Designing a minibinder for an anti-sigma factor antagonist

The target is an anti-sigma factor antagonist from Streptomycetaceae.

Target sequence: MTQISPSHIDPSSRATLTTARIGSVLVLRLAGELDLASGTILDEASATDASMIVFDLSRLDFCDSTGLNILLRLRLDAERRGIPVHVAAAPRQVARLLEITGAAQIFPMHDSVETAMSTLSGEQG

Starting binder: NFKRERIKELLEEAKKLSKDDEHAQILVSIATKAFEKEEKEGDFSDADFDALIEFLENLLEELKNN

Co-folded model of the target and the binder:
Amino acid sequence: MTQISPSHIDPSSRATLTTARIGSVLVLRLAGELDLASGTILDEASATDASMIVFDLSRLDFCDSTGLNILLRLRLDAERRGIPVHVAAAPRQVARLLEITGAAQIFPMHDSVETAMSTLSGEQG
Amino acid sequence: NFKRERIKELLEEAKKLSKDDEHAQILVSIATKAFEKEEKEGDFSDADFDALIEFLENLLEELKNN
């Protein structure tokens, strides 16, 4: 069965990515379940220049090693280009996964996208 | 706790399989450090152990497919 054809794909079982630019900040809102299809989305985001990238996880229902690998890969790529990567609004169970895997040590974590963005202006949230 | 022993085994295997993968090395390193902290403080719930096991098993599967 071809899953790349645009017919009746169950969107609730897939991760979606919505991108928004707020000034020089690129906000990547991840929703649903992060999987292999999200890797190509991050490739597109990594080609974009920005002063900061913020992962908005407020709509993320599930994250596993595949999802965390994707986030880390983008962080490493962005870091080599001098672009900091922050995480915002992770639901409690996702935030706990980031803690137990140790990822919270390498992603600055914030309660909201707005708080993350305040770090660029020197304002603390 | 047999889940703690499973995690140790998974971390050791992931360490071996990640030698040629920079970002996997980082994931293994930070997970090892987080688990060492858990062994000292004992703050993981049963669900936390299950989540870490599943995370490591998936990582190993990805590394074996490279």
């Amino acid at each position: 069965m071809t899953q790349i054809s645009p017919s009746h794909i169950d969107p609730s079982s897939r991760a979606t990515l919505t991108t928004a630019r707020i000034g020089s900040v690129l906000v990547l809102r991840l929703a649903g379940e992060l999987d292999l299809a999200s890797g190509t989305i991050l490739d597109e985001a990594s080609a974009t220049d920005a002063s900061m990238i913020v992962f908005d996880l407020s709509r993320l229902d599930f994250c596993d090693s595949t999802g965390l690998n994707i986030l880390l890969r983008l962080r490493l790529d962005a870091e080599r280009r001098g672009i900091p990567v922050h995480v915002a609004a992770a639901p409690r169970q996702v935030a706990r996964l980031l803690e137990i895997t140790g990822a919270a040590q390498i992603f600055p974590m914030h309660d909201s996208v707005e708080t993350a963005m305040s770090t660029l202006s020197g304002e603390q949230g | 706790n047999f889940k703690r022993e499973r995690i140790k085994e998974l971390l050791e295997e992931a360490k071996k399989l990640s030698k040629d993968d920079e970002h996997a090395q980082i994931l293994v390193s930070i997970a090892t450090k987080a688990f060492e902290k858990e062994e000292k403080e004992g703050d993981f719930s049963d669900a936390d152990f299950d989540a870490l096991i599943e995370f490591l098993e998936n990582l190993l599967e990805e590394l074996k497919n490279n």

All structures and outcomes here are computed, not measured, with each effect judged by comparing how predicted interfaces score.

Q: Trial 1 makes the binder mutations E22N, I30V, D43Y and L52K. How does it compare with the starting design, our first reference?

A: It is far inferior by the score, with no reliable pose. In the reference, binder E22 forms a salt bridge with target R80, and binder I30 rests against target G102, A103 and I106. Removing that charge and shortening that side chain may both hurt, but the four mutations cannot be separated.

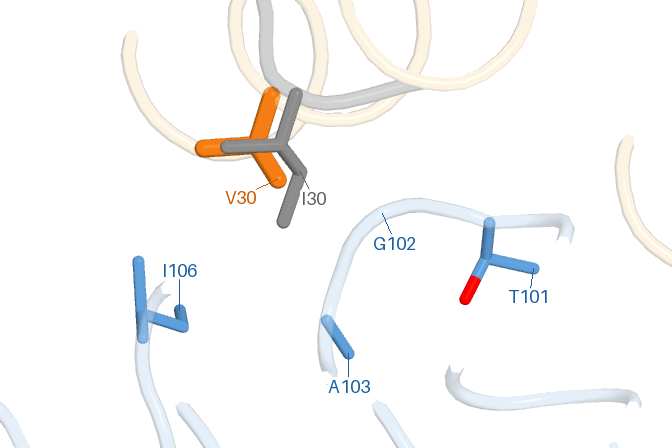
I30V overlaid on the earlier pose near target G102, A103 and I106, with the old side chain gray, the new one orange and target residues blue. The close-ups each come from a single predicted structure, whose polar contacts are dashed; the text goes by what most predictions agree on, which may be fewer bonds.

Q: What do I30M, K33M, L52R and L59E do in trial 2?

A: Computed binding goes down sharply, and the binder cannot be placed with confidence. Two helix 3 leucines become charged, including L52, which lies at the edge of target I100 and T101. Charge may be costly in such greasy surroundings.

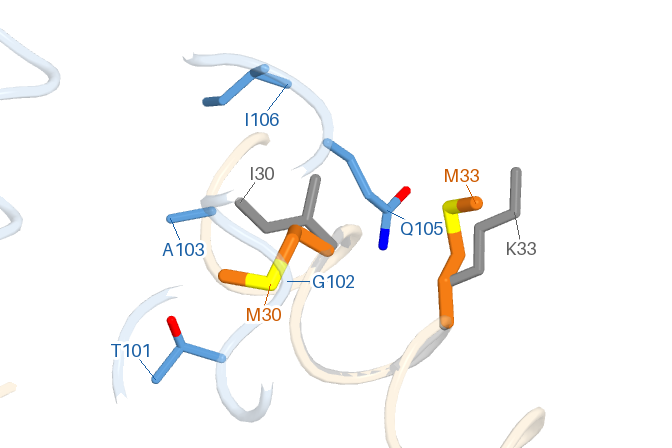
I30M and K33M overlaid on the earlier pose near target G102, Q105 and I106.

Q: Trial 3 combines L27R, A31K, F44L and E62D. What follows?

A: It comes out far behind in the prediction, again without a dependable pose. In the reference, binder L27 lies against target L68, N69 and L72, and the backbone of binder A31 hydrogen-bonds to that of target T101. Long, charged side chains plausibly fit poorly at such close quarters.

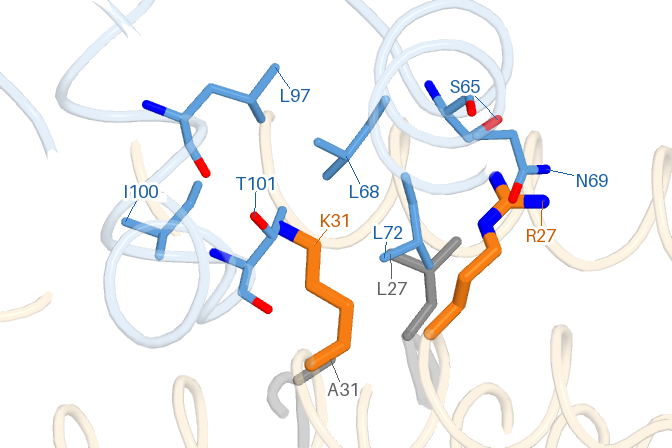
L27R and A31K overlaid on the earlier pose near target L68, L72 and T101.

Q: How do two aromatic rings, L27F and L52F, fare in trial 4?

A: The pair is predicted to be strongly deleterious. Binder F27 keeps target L72 but trades L68 and N69 for R75, L76 and I106, while binder F52 meets target T101. The pose shifts and the backbone bond from binder A31 disappears, suggesting that the added bulk displaces the helices.

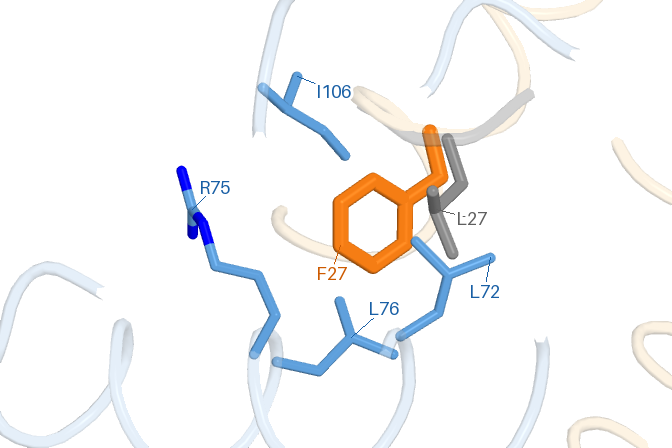
L27F near target L72, R75, L76 and I106, with the old binder overlaid on the new pose.

Q: Trial 5 introduces K33M, A34N, D43N and F44Y. What is the effect?

A: Predicted binding is reduced. Binder N34, on helix 2, gains hydrogen bonds to target Q105 and the backbone of target E99 and I100. The hydroxyl-bearing Y44 in the binder's loop also bonds to that I100 backbone. These gains do not explain the decline, though polar groups must give up water to form such bonds.

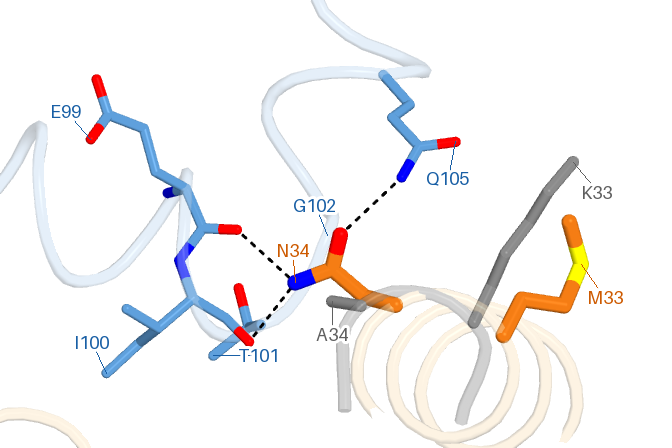
A34N and K33M near target E99, I100 and Q105.

Q: Where do E22D, L27W, D48E and L52F leave trial 6?

A: Far behind in the prediction. Binder W27 keeps the leucine's partners, reaches target A103 and hydrogen-bonds to target N69, while binder E48 preserves the salt bridge to target R96. However, the shorter D22 loses target R80, and binder A31 loses its backbone bond. As in trial 4, enlarging positions 27 and 52 may cause crowding.

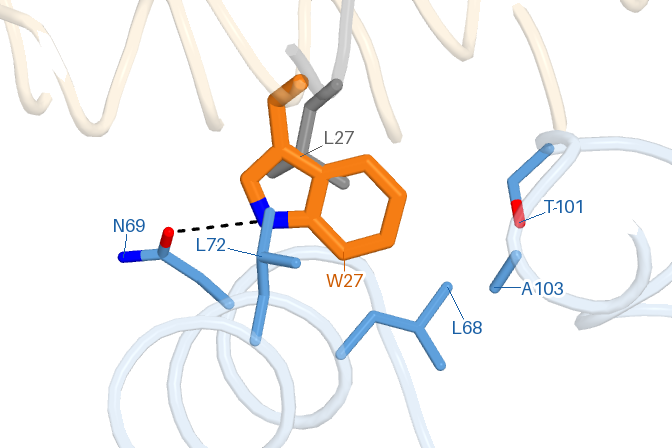
L27W near target L68, N69, L72 and A103.

Q: What happens with E22D, A31G, F55Q and E62D in trial 7?

A: Computed binding goes down steeply. Neither new aspartate holds a steady contact, so the links to target R80 and T66 vanish, probably for lack of reach. Binder G31 only grazes target T101, and glycine tends to destabilize helices. Binder Q55 retains most of the phenylalanine's partners.

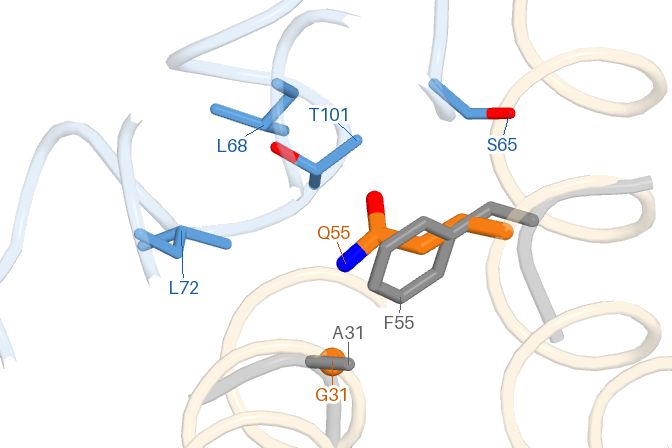
F55Q and A31G near target S65, L68 and T101, with the old binder overlaid on the new pose.

Q: Trial 8 pairs A31I with D48E. What results?

A: It is inferior by the score. Binder I31 keeps the backbone bond and adds packing against target T101. Binder E48 still pairs with target R96 but no longer rests on target I100. That loss, or a branched side chain in a tight space, could be responsible.

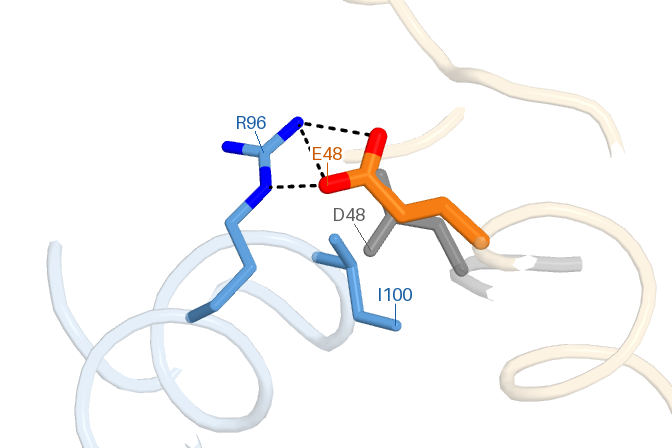
D48E near target R96 and I100.

Q: How does trial 9 do with H23N, A31K, K33M and F55Y?

A: Predicted binding is greatly reduced, and no trustworthy pose emerges. The reference's H23, on helix 2, hydrogen-bonds to target R73 and lies against target L76, which a smaller asparagine might cover less well. A31K, shared with trial 3, is another suspect.

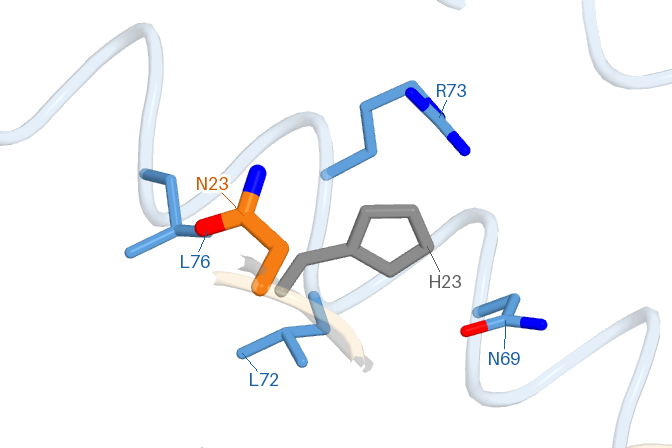
H23N overlaid on the earlier pose near target L72, R73 and L76.

Q: What comes of I30K, K33N, L52M and F55M in trial 10?

A: The set is predicted to be highly deleterious, leaving the pose uncertain. Lysine brings a charge to where binder I30 meets target A103 and I106, and flexible methionine replaces the ring lying on target L68 and T101. Either could loosen the fit.

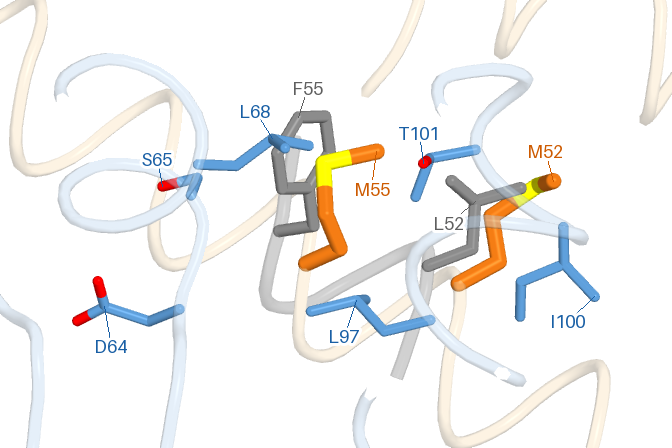
F55M and L52M near target L68, I100 and T101.

Q: Trial 11 applies D20G and F55H. What is the outcome?

A: Computed binding goes up, and this becomes the reference. Binder H55 keeps target S65 and T101 but releases D64 and L68. A smaller, polar ring may suit those two hydroxyl-bearing neighbors. Binder I30 and K33 gain contacts with target Q105, although other contacts are lost. Loop position 20 has no steady partner before or after, but glycine could help indirectly.

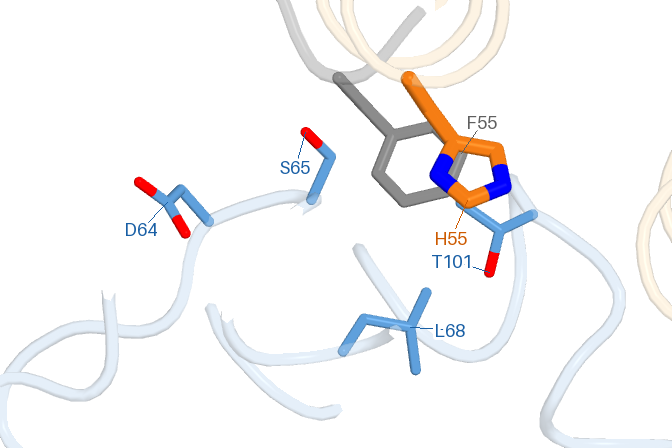
F55H near target D64, S65, L68 and T101.

Q: What do I30N, E38H, F49M and E54D bring in trial 12?

A: The design is superior by the score, and all four are carried into the new reference. Binder E38 had no steady partner, whereas H38 hydrogen-bonds to target E99 and rests on E99 and I100. Binder K37 also gains a salt bridge to target E99, so removing a nearby negative charge may help. Binder N30 contacts target G102 and Q105, while positions 49 and 54 make little or no contact. The E22 salt bridge and A31 backbone bond both disappear, so neither seems essential.

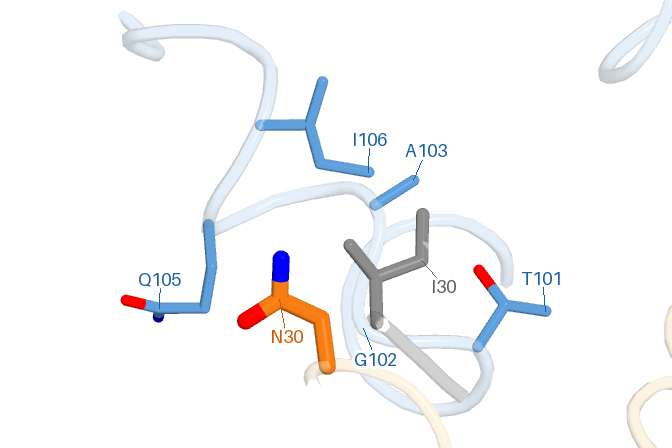
I30N near target G102, A103, Q105 and I106.

Q: Trial 13 tests L27A, H38R, D48Q and L52V. How does it fare?

A: It comes out far behind in the prediction, with no settled pose. Alanine removes most of the side chain touching target L72 and I106, and neutral glutamine cannot replace the salt bridge from binder D48 to target R96. Both are plausible causes.

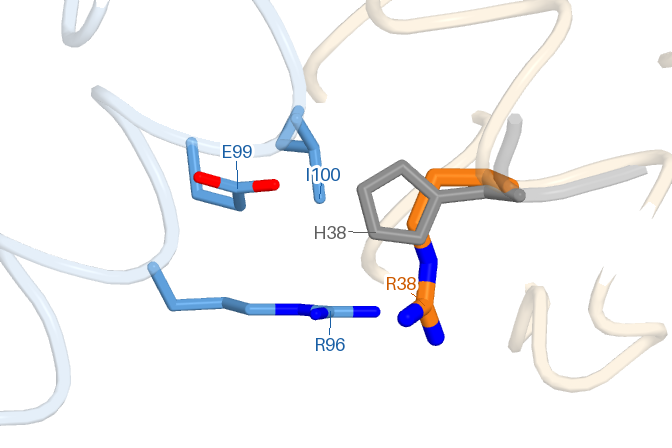
H38R overlaid on the earlier pose near target R96, E99 and I100.

Q: What is the effect of K37N, A51G, L52F and D54E in trial 14?

A: Predicted binding is much reduced, and the placement is unreliable. K37N removes the charge that paired with target E99. On helix 3, A51G and L52F reshape the surface bordering target I100 and T101, possibly spoiling the fit.

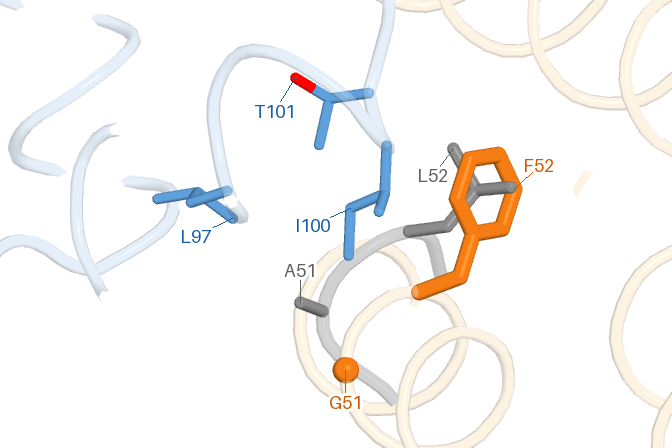
L52F and A51G near target L97, I100 and T101.

Q: How do two tyrosines, H38Y and L52Y, perform in trial 15?

A: They are predicted to be deleterious. Binder Y38 still covers target E99 and I100 but lacks histidine's hydrogen bond, and binder K37 loses its salt bridge. Binder Y52 gains packing against target I100 and T101, which apparently does not offset the polar links lost at target E99.

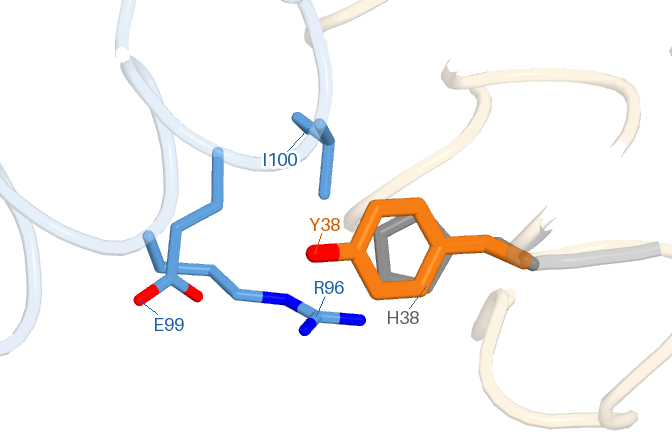
H38Y near target R96, E99 and I100.

Q: Trial 16 makes I26L, F44L, D50S and L59I. What happens?

A: Predicted binding is improved, and this becomes the reference. Binder L26 and L44 keep their predecessors' nonpolar partners, target I106 and I100 respectively, while positions 50 and 59 remain without steady contacts. Binder A51 and H55 gain backbone hydrogen bonds to target S65, hinting that helix 3 sits better. No single mutation can take the credit, and F44L also appeared in trial 3, which fell far behind.

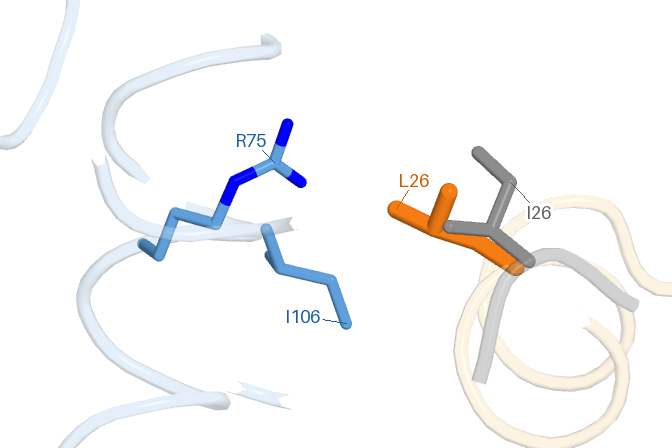
I26L near target R75 and I106.

Q: What do H23F, N30L, H38E and E62D do in trial 17?

A: Computed binding goes down. Binder F23 and L30 touch more of the target, and binder E38 pairs with target R96. But position 38 leaves target E99 and I100, and binder K37 again loses its bridge. The shorter D62 gives up a hydrogen bond to target N69 and a salt bridge to target R73. These losses seem to outweigh the extra packing.

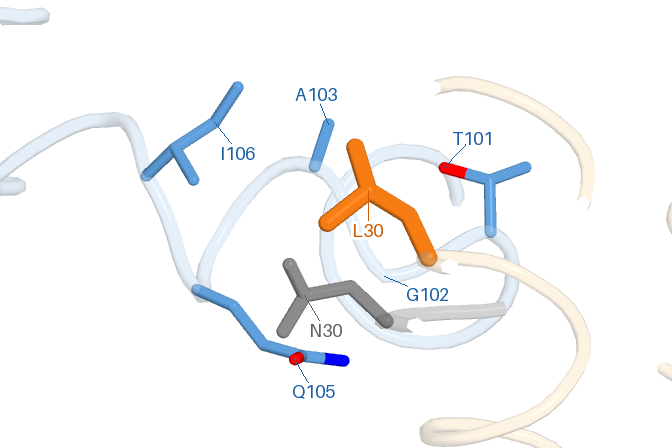
N30L near target G102, Q105 and I106.

Q: How does trial 18 turn out with L26M, D48H, L52M and N58P?

A: It is far inferior by the score and yields no convincing pose. D48H removes the acid facing target R96. N58P replaces a residue that hydrogen-bonds to the backbone of target S65, and proline probably distorts helix 3.

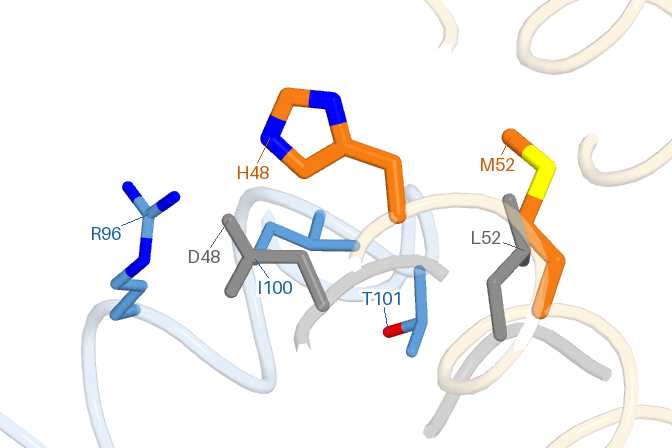
D48H and L52M near target R96, I100 and T101.

The best design overall comes from trial 16. It carries D20G, I26L, I30N, E38H, F44L, F49M, D50S, E54D, F55H and L59I, and comes out far ahead of the start in the prediction, with a confidently modelled interface.

Final binder: NFKRERIKELLEEAKKLSKGDEHAQLLVSNATKAFEKHEKEGDLSDADMSALIDHLENILEELKNN

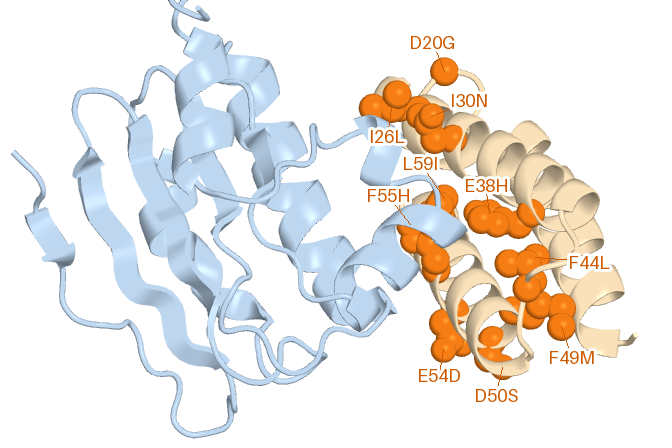
The final complex, with the target pale blue, the binder pale orange and side chains that differ from the start as orange spheres.

What does this target want? The predictions favor moderately sized side chains on its nonpolar patches: binder H23 and L27 on target L72, with H23 also covering target L76; binder L26 and the polar N30 on target I106; binder L44 on target I100; and binder L52 on target T101.

Around these, they favor matched charges and hydrogen bonds. Binder K37 and H38 face target E99, the acids D43 and D48 pair with target R96, and the long E62 reaches target N69 and R73. Along helix 3, binder A51, H55 and N58 form hydrogen bonds with target S65.

The predictions disfavor replacing binder L27, A31 or L52, shortening E62, removing the charge at 37 or 48, and putting proline in helix 3. Since every trial combines mutations, these are patterns rather than isolated effects, and added contacts alone do not guarantee better predicted binding.